Designing a minibinder against Salinibacter ruber guanylate kinase

The site on Salinibacter ruber guanylate kinase poses a mixed chemical problem. A glycine-rich phosphate-binding loop lies among basic, acidic and hydrophobic side chains, so a binder must cover nonpolar surface while offering partners to the polar groups it takes out of water. Every structure and binding outcome here was computed, not measured.

Target sequence: MPDRNIVVLTAPSGAGKTTIAHRVLEAMPDMQFSVSATTRAARPDETDGVDYHFLSPEEFRARIDAGDLLEYEEVYPDQFYGTLRSEVEDRAEDGPVLLDIDVKGALNVKRIFGDDALILFVAPPSLDELQRRLEGRGTEDRESLQDRLDRVEQEMDRADDCDAVVVNDDLDPAVEETLTRIRQFLSS

Starting binder, 67 residues: MNIAYEAYYYILLNYRDPGKDRLADKFLEEFGKNGEFDYNELYELAKKDEDFKILLELFKIFERDLR

The two are predicted to dock like this:
């Protein structure tokens, strides 16, 4: 494994980390993307090894028992998501590796890889700003909006455990800050 | 969690093109009244409607961002 070769974007659920991750991959052609594993069935427009590594629940559990997962979560009975250790190690032969995972998984990657990993927390705009942007539209579901605000609040304390925070207020500036931090990390 | 409304909010906040409001509203009009989101309906609409083709790709990004 090359030194200082792992970059993790994390965020509260739905805060825009995946959109920023796609922009990073467009801007940095040498960056490799870690493909997550899941036990949900592939959809007709999905390709194994590209969209996800699609595993059976039995195979996923066997991988857990073998220590082959850097991080994982069972979101429903027999429905898992996770990151295979081999996915990071194999991709690293071709360049730095970008992971796009939740904060619990990101902190586990930091625990395993230490200074060889950069953990960037993508923060949404303030709760007041989110509420302001959404309330004036007349089509909002108050329960869904409140659920989103609650998730952001619960996960914001985790930003202190990450290496840096990038605020996703306007996308282009957030992407540029993300690229700056990644390039500094890789060159140091 | 109502997946249709979560995707609607995601599009409004994270898709930066000038058509985002119209696309978000179109998505919610189609999927916001159901109790459960039907991915196969979105997939089939995307075969024959350019807006739903864009929405399918945005939904896949959104869904990954939830994780």

In the starting model, binder helix 4 lay along the glycine-rich loop, helix 1 covered target Leu130, Leu134 and Leu145, and helix 3 met target Arg43 to Asp45. A script chose the substitutions, making each variant from the running best.

The first variant combined Y10K and K60L. Binder Tyr10, in helix 1, had rested on target Gly14 and hydrogen-bonded to Thr19, while binder Lys60, in helix 4, paired with target Asp45. Predicted affinity was far lower, and no reliable pose emerged. Losing the ring, the salt bridge or both may have been responsible.

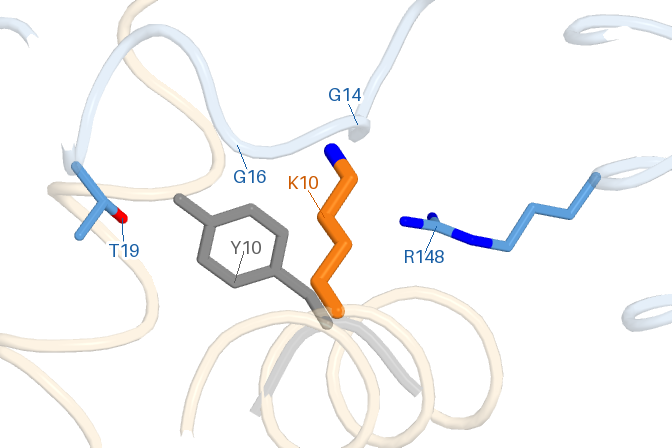
Y10K overlaid on the earlier pose, with the old side chain gray, the new one orange, and target Gly14, Gly16, Thr19 and Arg148 blue. Here and below, any dashes link polar atoms that lie close in one sampled model; a bond that most other predictions lack is treated as absent in the text.

I61E and R64Y both changed helix 4. Binder Ile61 had touched target Thr18 and His22, and binder Arg64 had touched target Thr18 while its backbone bonded to Lys17. The pair was expected to help, and both were carried forward. Glu61 added hydrogen bonds to target Thr19 and His22. Tyr64 settled against target Thr18, Phe33, Tyr52 and Asp100 and hydrogen-bonded to Ser36. Better polar pairing and a fuller pocket could each have contributed.

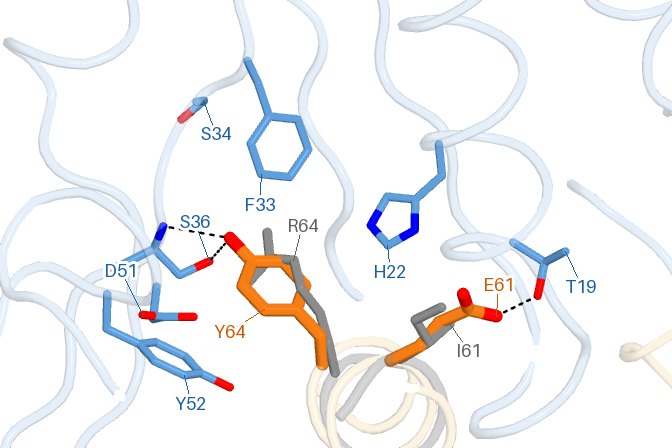
I61E and R64Y among target Thr19, His22, Phe33, Ser36 and Tyr52.

E61F replaced the binder glutamate that bonded to target Thr19 and His22. This variant was expected to be a weaker binder. Phenylalanine kept the same neighbors but lost the hydrogen bonds, and the pose shifted, suggesting that covering this polar patch was worth less than bonding to it.

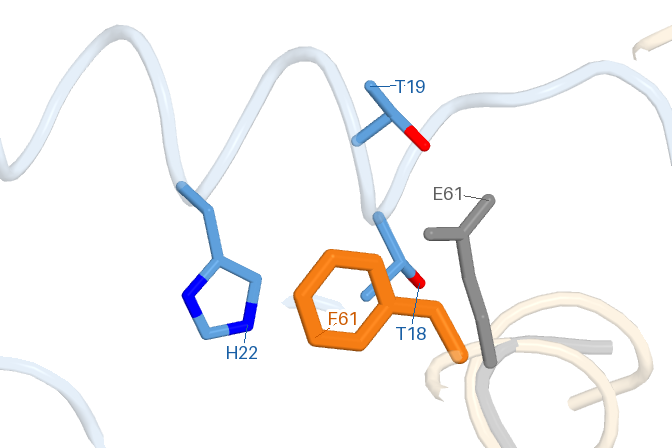
E61F beside target Thr18, Thr19 and His22.

D25L and D65Y exchanged two binder aspartates. Asp25, in helix 2, had formed a salt bridge with target Arg137, and Asp65, in helix 4, had hydrogen-bonded to the target backbone from Gly14 through Thr18. The combination was computed to be highly unfavorable, leaving the binder's placement uncertain. The Asp65 carboxylate probably sat in the loop much as a phosphate would, which tyrosine could hardly imitate, though the lost salt bridge may also have mattered.

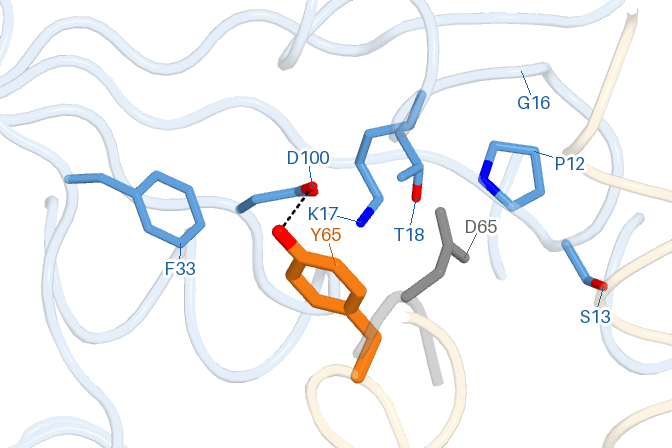
D65Y near target Ser13, Gly16, Lys17 and Thr18.

Y10R came with D25E. Binder Tyr10 had lain against target Gly14 and Gly16 and bonded to Thr19, while binder Asp25 paired with target Arg137. Together they were expected to hurt badly. No dependable complex was predicted. Arginine may have been a poor replacement for a flat ring near the basic target Arg148, or the longer glutamate may have upset the salt bridge.

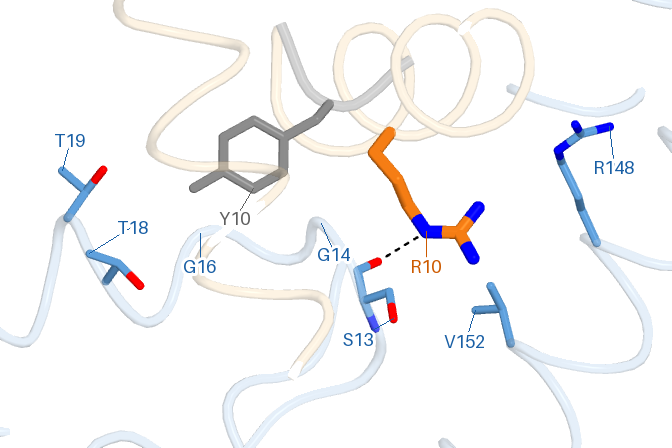
Y10R with target Gly14, Gly16, Thr19 and Arg148.

Y10W alone enlarged the binder ring that met target Gly14, Gly16 and Thr19. Predicted affinity was higher, and this variant became the running best. Trp10 kept only the contact with target Gly14, but binder Asn14 now hydrogen-bonded to target Thr19, and binder Asp65 regained a backbone-to-backbone bond with target Gly14. A broad ring may suit the exposed backbone of glycine, and the tyrosine hydroxyl appeared dispensable.

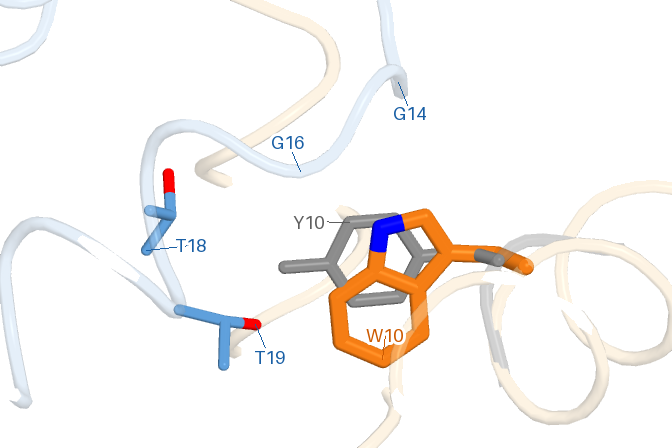
Y10W beside target Gly14, Gly16, Thr18 and Thr19.

Y64P altered the binder tyrosine that bonded to target Ser36 amid Thr18, Phe33, Tyr52 and Asp100. A much weaker binder was expected. Proline touched only target Thr18 and, through its backbone, Lys17. It probably both emptied the pocket and strained helix 4, since proline lacks the amide hydrogen that a helix uses.

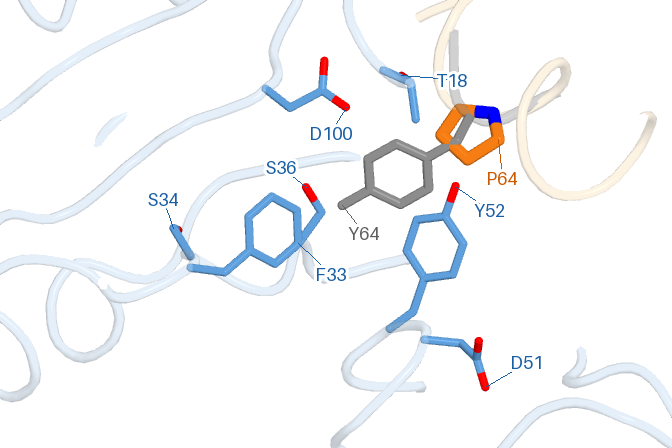
Y64P among target Thr18, Phe33, Ser36, Tyr52 and Asp100.

D17S was paired with E63D. Binder Asp17, in a loop, had grazed target Arg133, while binder Glu63, in helix 4, bridged to target Arg40 and Arg43 near the like-charged Glu46. Predicted affinity was much lower. Ser17 had no lasting target contact and Asp63 kept both salt bridges, so the local contacts did not explain so large a loss.

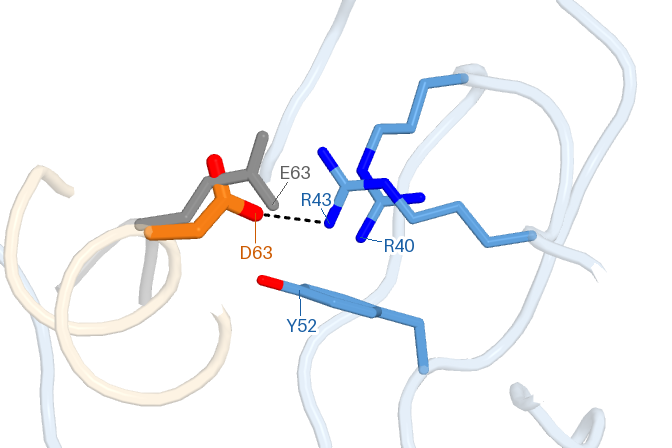
E63D with target Arg40, Arg43 and Tyr52.

D17W and L66I changed binder Asp17, at the fringe of target Arg133, and binder Leu66, whose backbone in helix 4 bonded to target Ser13. These substitutions were computed to be strongly unfavorable. Trp17 found no stable partner, and the Ile66 backbone bonded to target Arg43 instead. The beta-branched isoleucine may have rearranged the helix end, but its effect was not separated from that of the tryptophan.

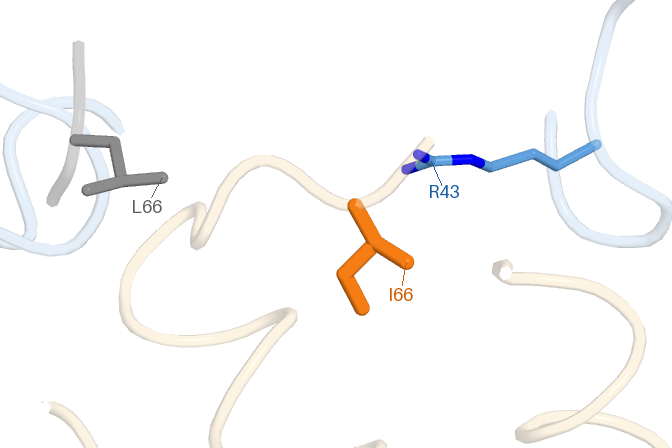
L66I near target Arg43, with the earlier binder overlaid on the new pose.

Y64R and L66E were tried together. Binder Tyr64 had occupied the pocket by target Phe33 and Tyr52, and the backbone of binder Leu66 had bonded to target Ser13. The pair was expected to hurt greatly. Arg64 made only a backbone bond to target Lys17, while Glu66 touched target Ser13 and bonded to the Gly14 backbone. The vacated pocket probably accounted for part of the loss.

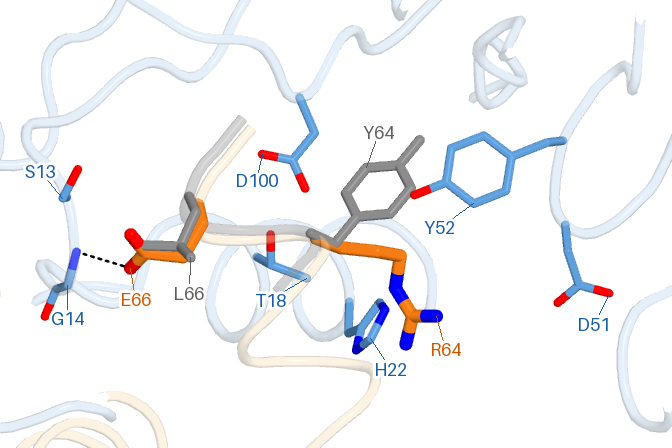
Y64R and L66E with target Ser13, Gly14, Thr18, Tyr52 and Asp100.

Y39E changed helix 3, where binder Tyr39 had leaned on target Arg43 and Asp45 and hydrogen-bonded to the latter. The variant was expected to be a far weaker binder, and its position could not be predicted with confidence. Glutamate probably gave up the ring's packing while bringing a negative charge toward target Asp45.

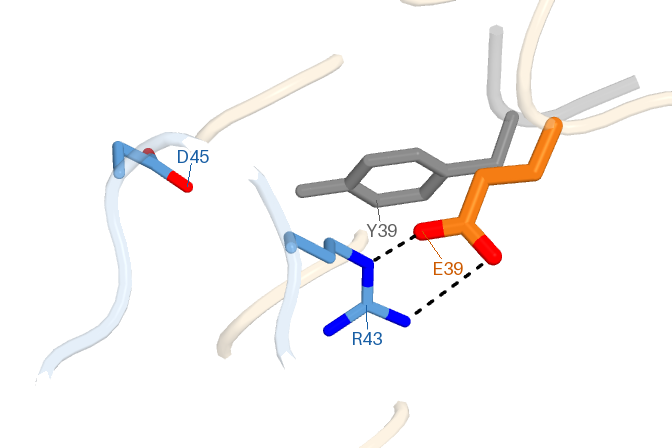
Y39E beside target Arg43 and Asp45.

L12P and Y39V replaced binder Leu12, which touched target Leu130 from helix 1, and binder Tyr39, the partner of target Arg43 and Asp45. Predicted affinity was sharply lower, with no trustworthy pose. Proline may have disrupted the helix, and valine offered neither the reach nor the hydroxyl of tyrosine.

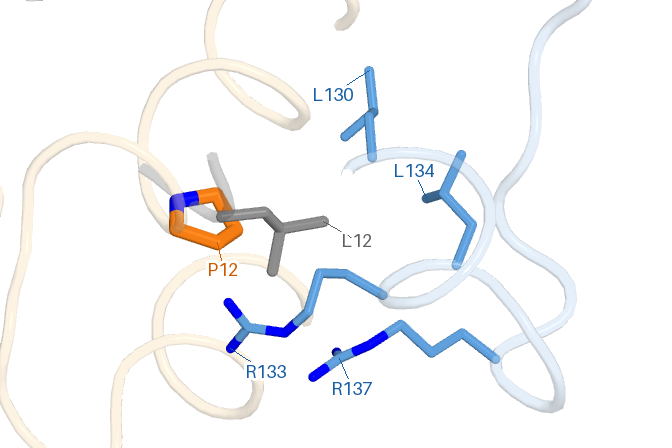
L12P overlaid on the earlier pose, near target Leu130, Arg133, Leu134 and Arg137.

Y9L changed a helix 1 residue of the binder that had nestled among target Leu130, Leu134, Ser144 and Leu145 and bonded to the Asp141 backbone. It was computed to be very unfavorable. Leu9 touched only target Arg148. Hydrophobicity alone seemed insufficient here, where the longer tyrosine could both span the leucine patch and anchor its hydroxyl.

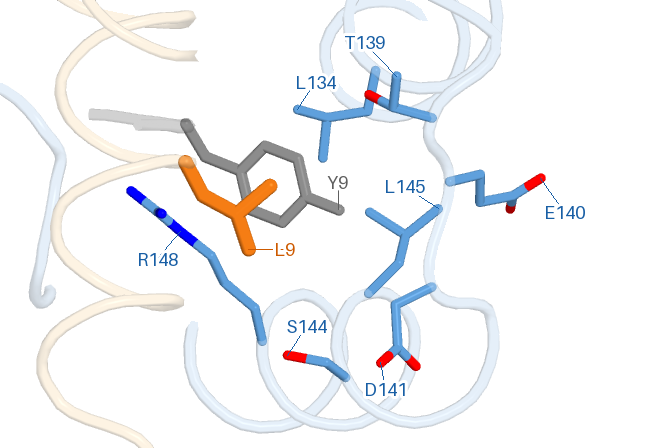
Y9L among target Leu134, Asp141, Ser144, Leu145 and Arg148.

L12Y placed a ring where binder Leu12 had met target Leu130. The change was expected to hurt severely. Tyr12 lay against target Arg133 instead, binder Tyr8 lost its hold on target Thr139, and binder Tyr9 lost its bond to target Asp141. The larger side chain may have unseated this stretch of helix 1.

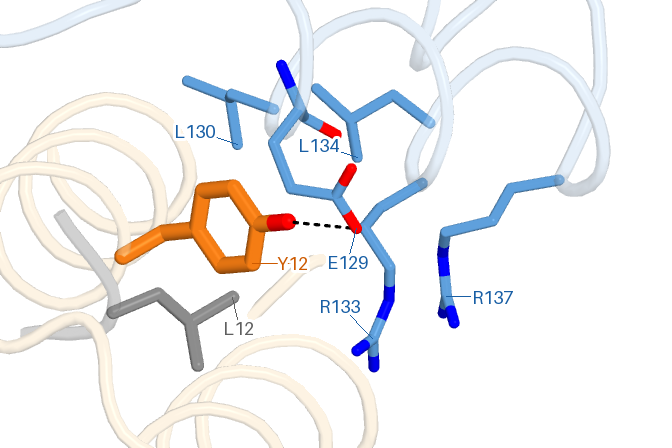
L12Y with target Glu129, Leu130, Arg133, Leu134 and Arg137.

Y43M accompanied E61Q. Binder Tyr43, in helix 3, had covered target Pro44 and Asp45, while binder Glu61 touched target Thr18 and His22 and bonded to Thr19. The result was expected to be a much weaker binder. Met43 retained both neighbors, but Gln61 contacted only target His22. The lost bonds to target Thr19 were a plausible cause, consistent with E61F, although the methionine could have contributed.

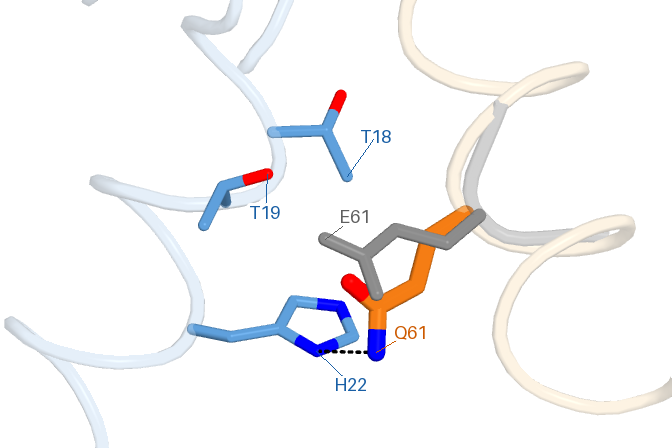
E61Q beside target Thr18, Thr19 and His22.

N14Q and Y39D altered binder Asn14, bonded to target Thr19 from helix 1, and binder Tyr39, which rested on target Arg43 and Asp45. Predicted affinity was far lower. The binder adopted a different pose, with Gln14 just brushing target Glu140 and Arg148 and Asp39 lacking a consistent partner. As with Y39E, an acid probably suited target Asp45 poorly, though neither substitution was isolated.

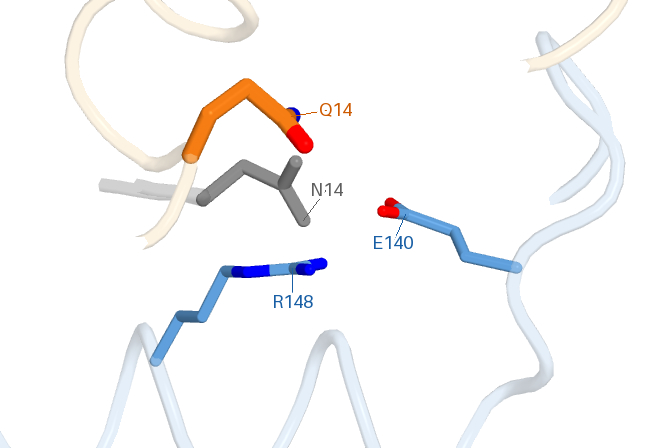
N14Q near target Glu140 and Arg148, with the earlier binder overlaid on the new pose.

Y64R by itself restored the starting residue where binder Tyr64 had contacted target Thr18, Phe33, Ser36, Tyr52 and Asp100. The reversion was computed to be unfavorable. Arg64 touched target Thr18, bonded to Lys17 through its backbone and formed a salt bridge with Asp51, which apparently did not make up for the ring's packing and hydrogen bonds. This supported a contribution from R64Y to the earlier gain, and suggested that L66E had deepened the loss when paired with Y64R.

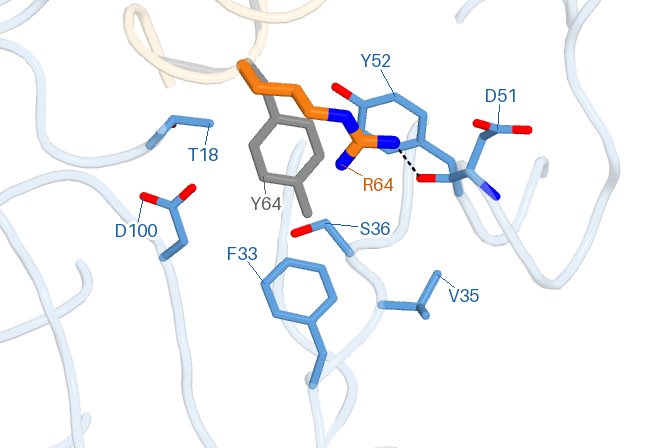
Y64R among target Thr18, Phe33, Ser36, Asp51 and Tyr52.

The best design overall carried Y10W, I61E and R64Y, and its predicted affinity was far higher than that of the start, with a confidently modelled interface.

Final sequence: MNIAYEAYYWILLNYRDPGKDRLADKFLEEFGKNGEFDYNELYELAKKDEDFKILLELFKEFEYDLR

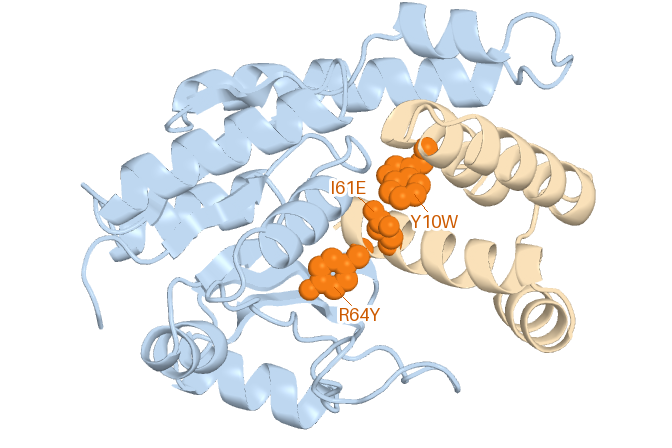
The final complex, with the target pale blue, the binder pale orange, and the side chains from Y10W, I61E and R64Y as orange spheres.

The predictions favored a binder that combined aromatic packing with well-placed carboxylates. Single substitutions gave the clearest evidence. On the binder, they favored tryptophan at position 10 against target Gly14, tyrosine at 9 and leucine at 12 on the target's leucine patch, tyrosine at 39 beside target Asp45, glutamate at 61 facing target Thr19 and His22, and tyrosine at 64 in the pocket by target Phe33, Ser36 and Tyr52. Binder Asp65 in the glycine-rich loop and the salt bridges from binder Asp25, Lys60 and Glu63 also appeared worth keeping, although these were changed only in pairs.

The predictions disfavored proline in the contacting helices, an acid at binder position 39, a ring at 12 or 61, and loss of the ring at 9 or 64. Variants with a positive charge at 10 or a replacement for binder Leu66 were also expected to bind far more weakly, though each carried a second substitution.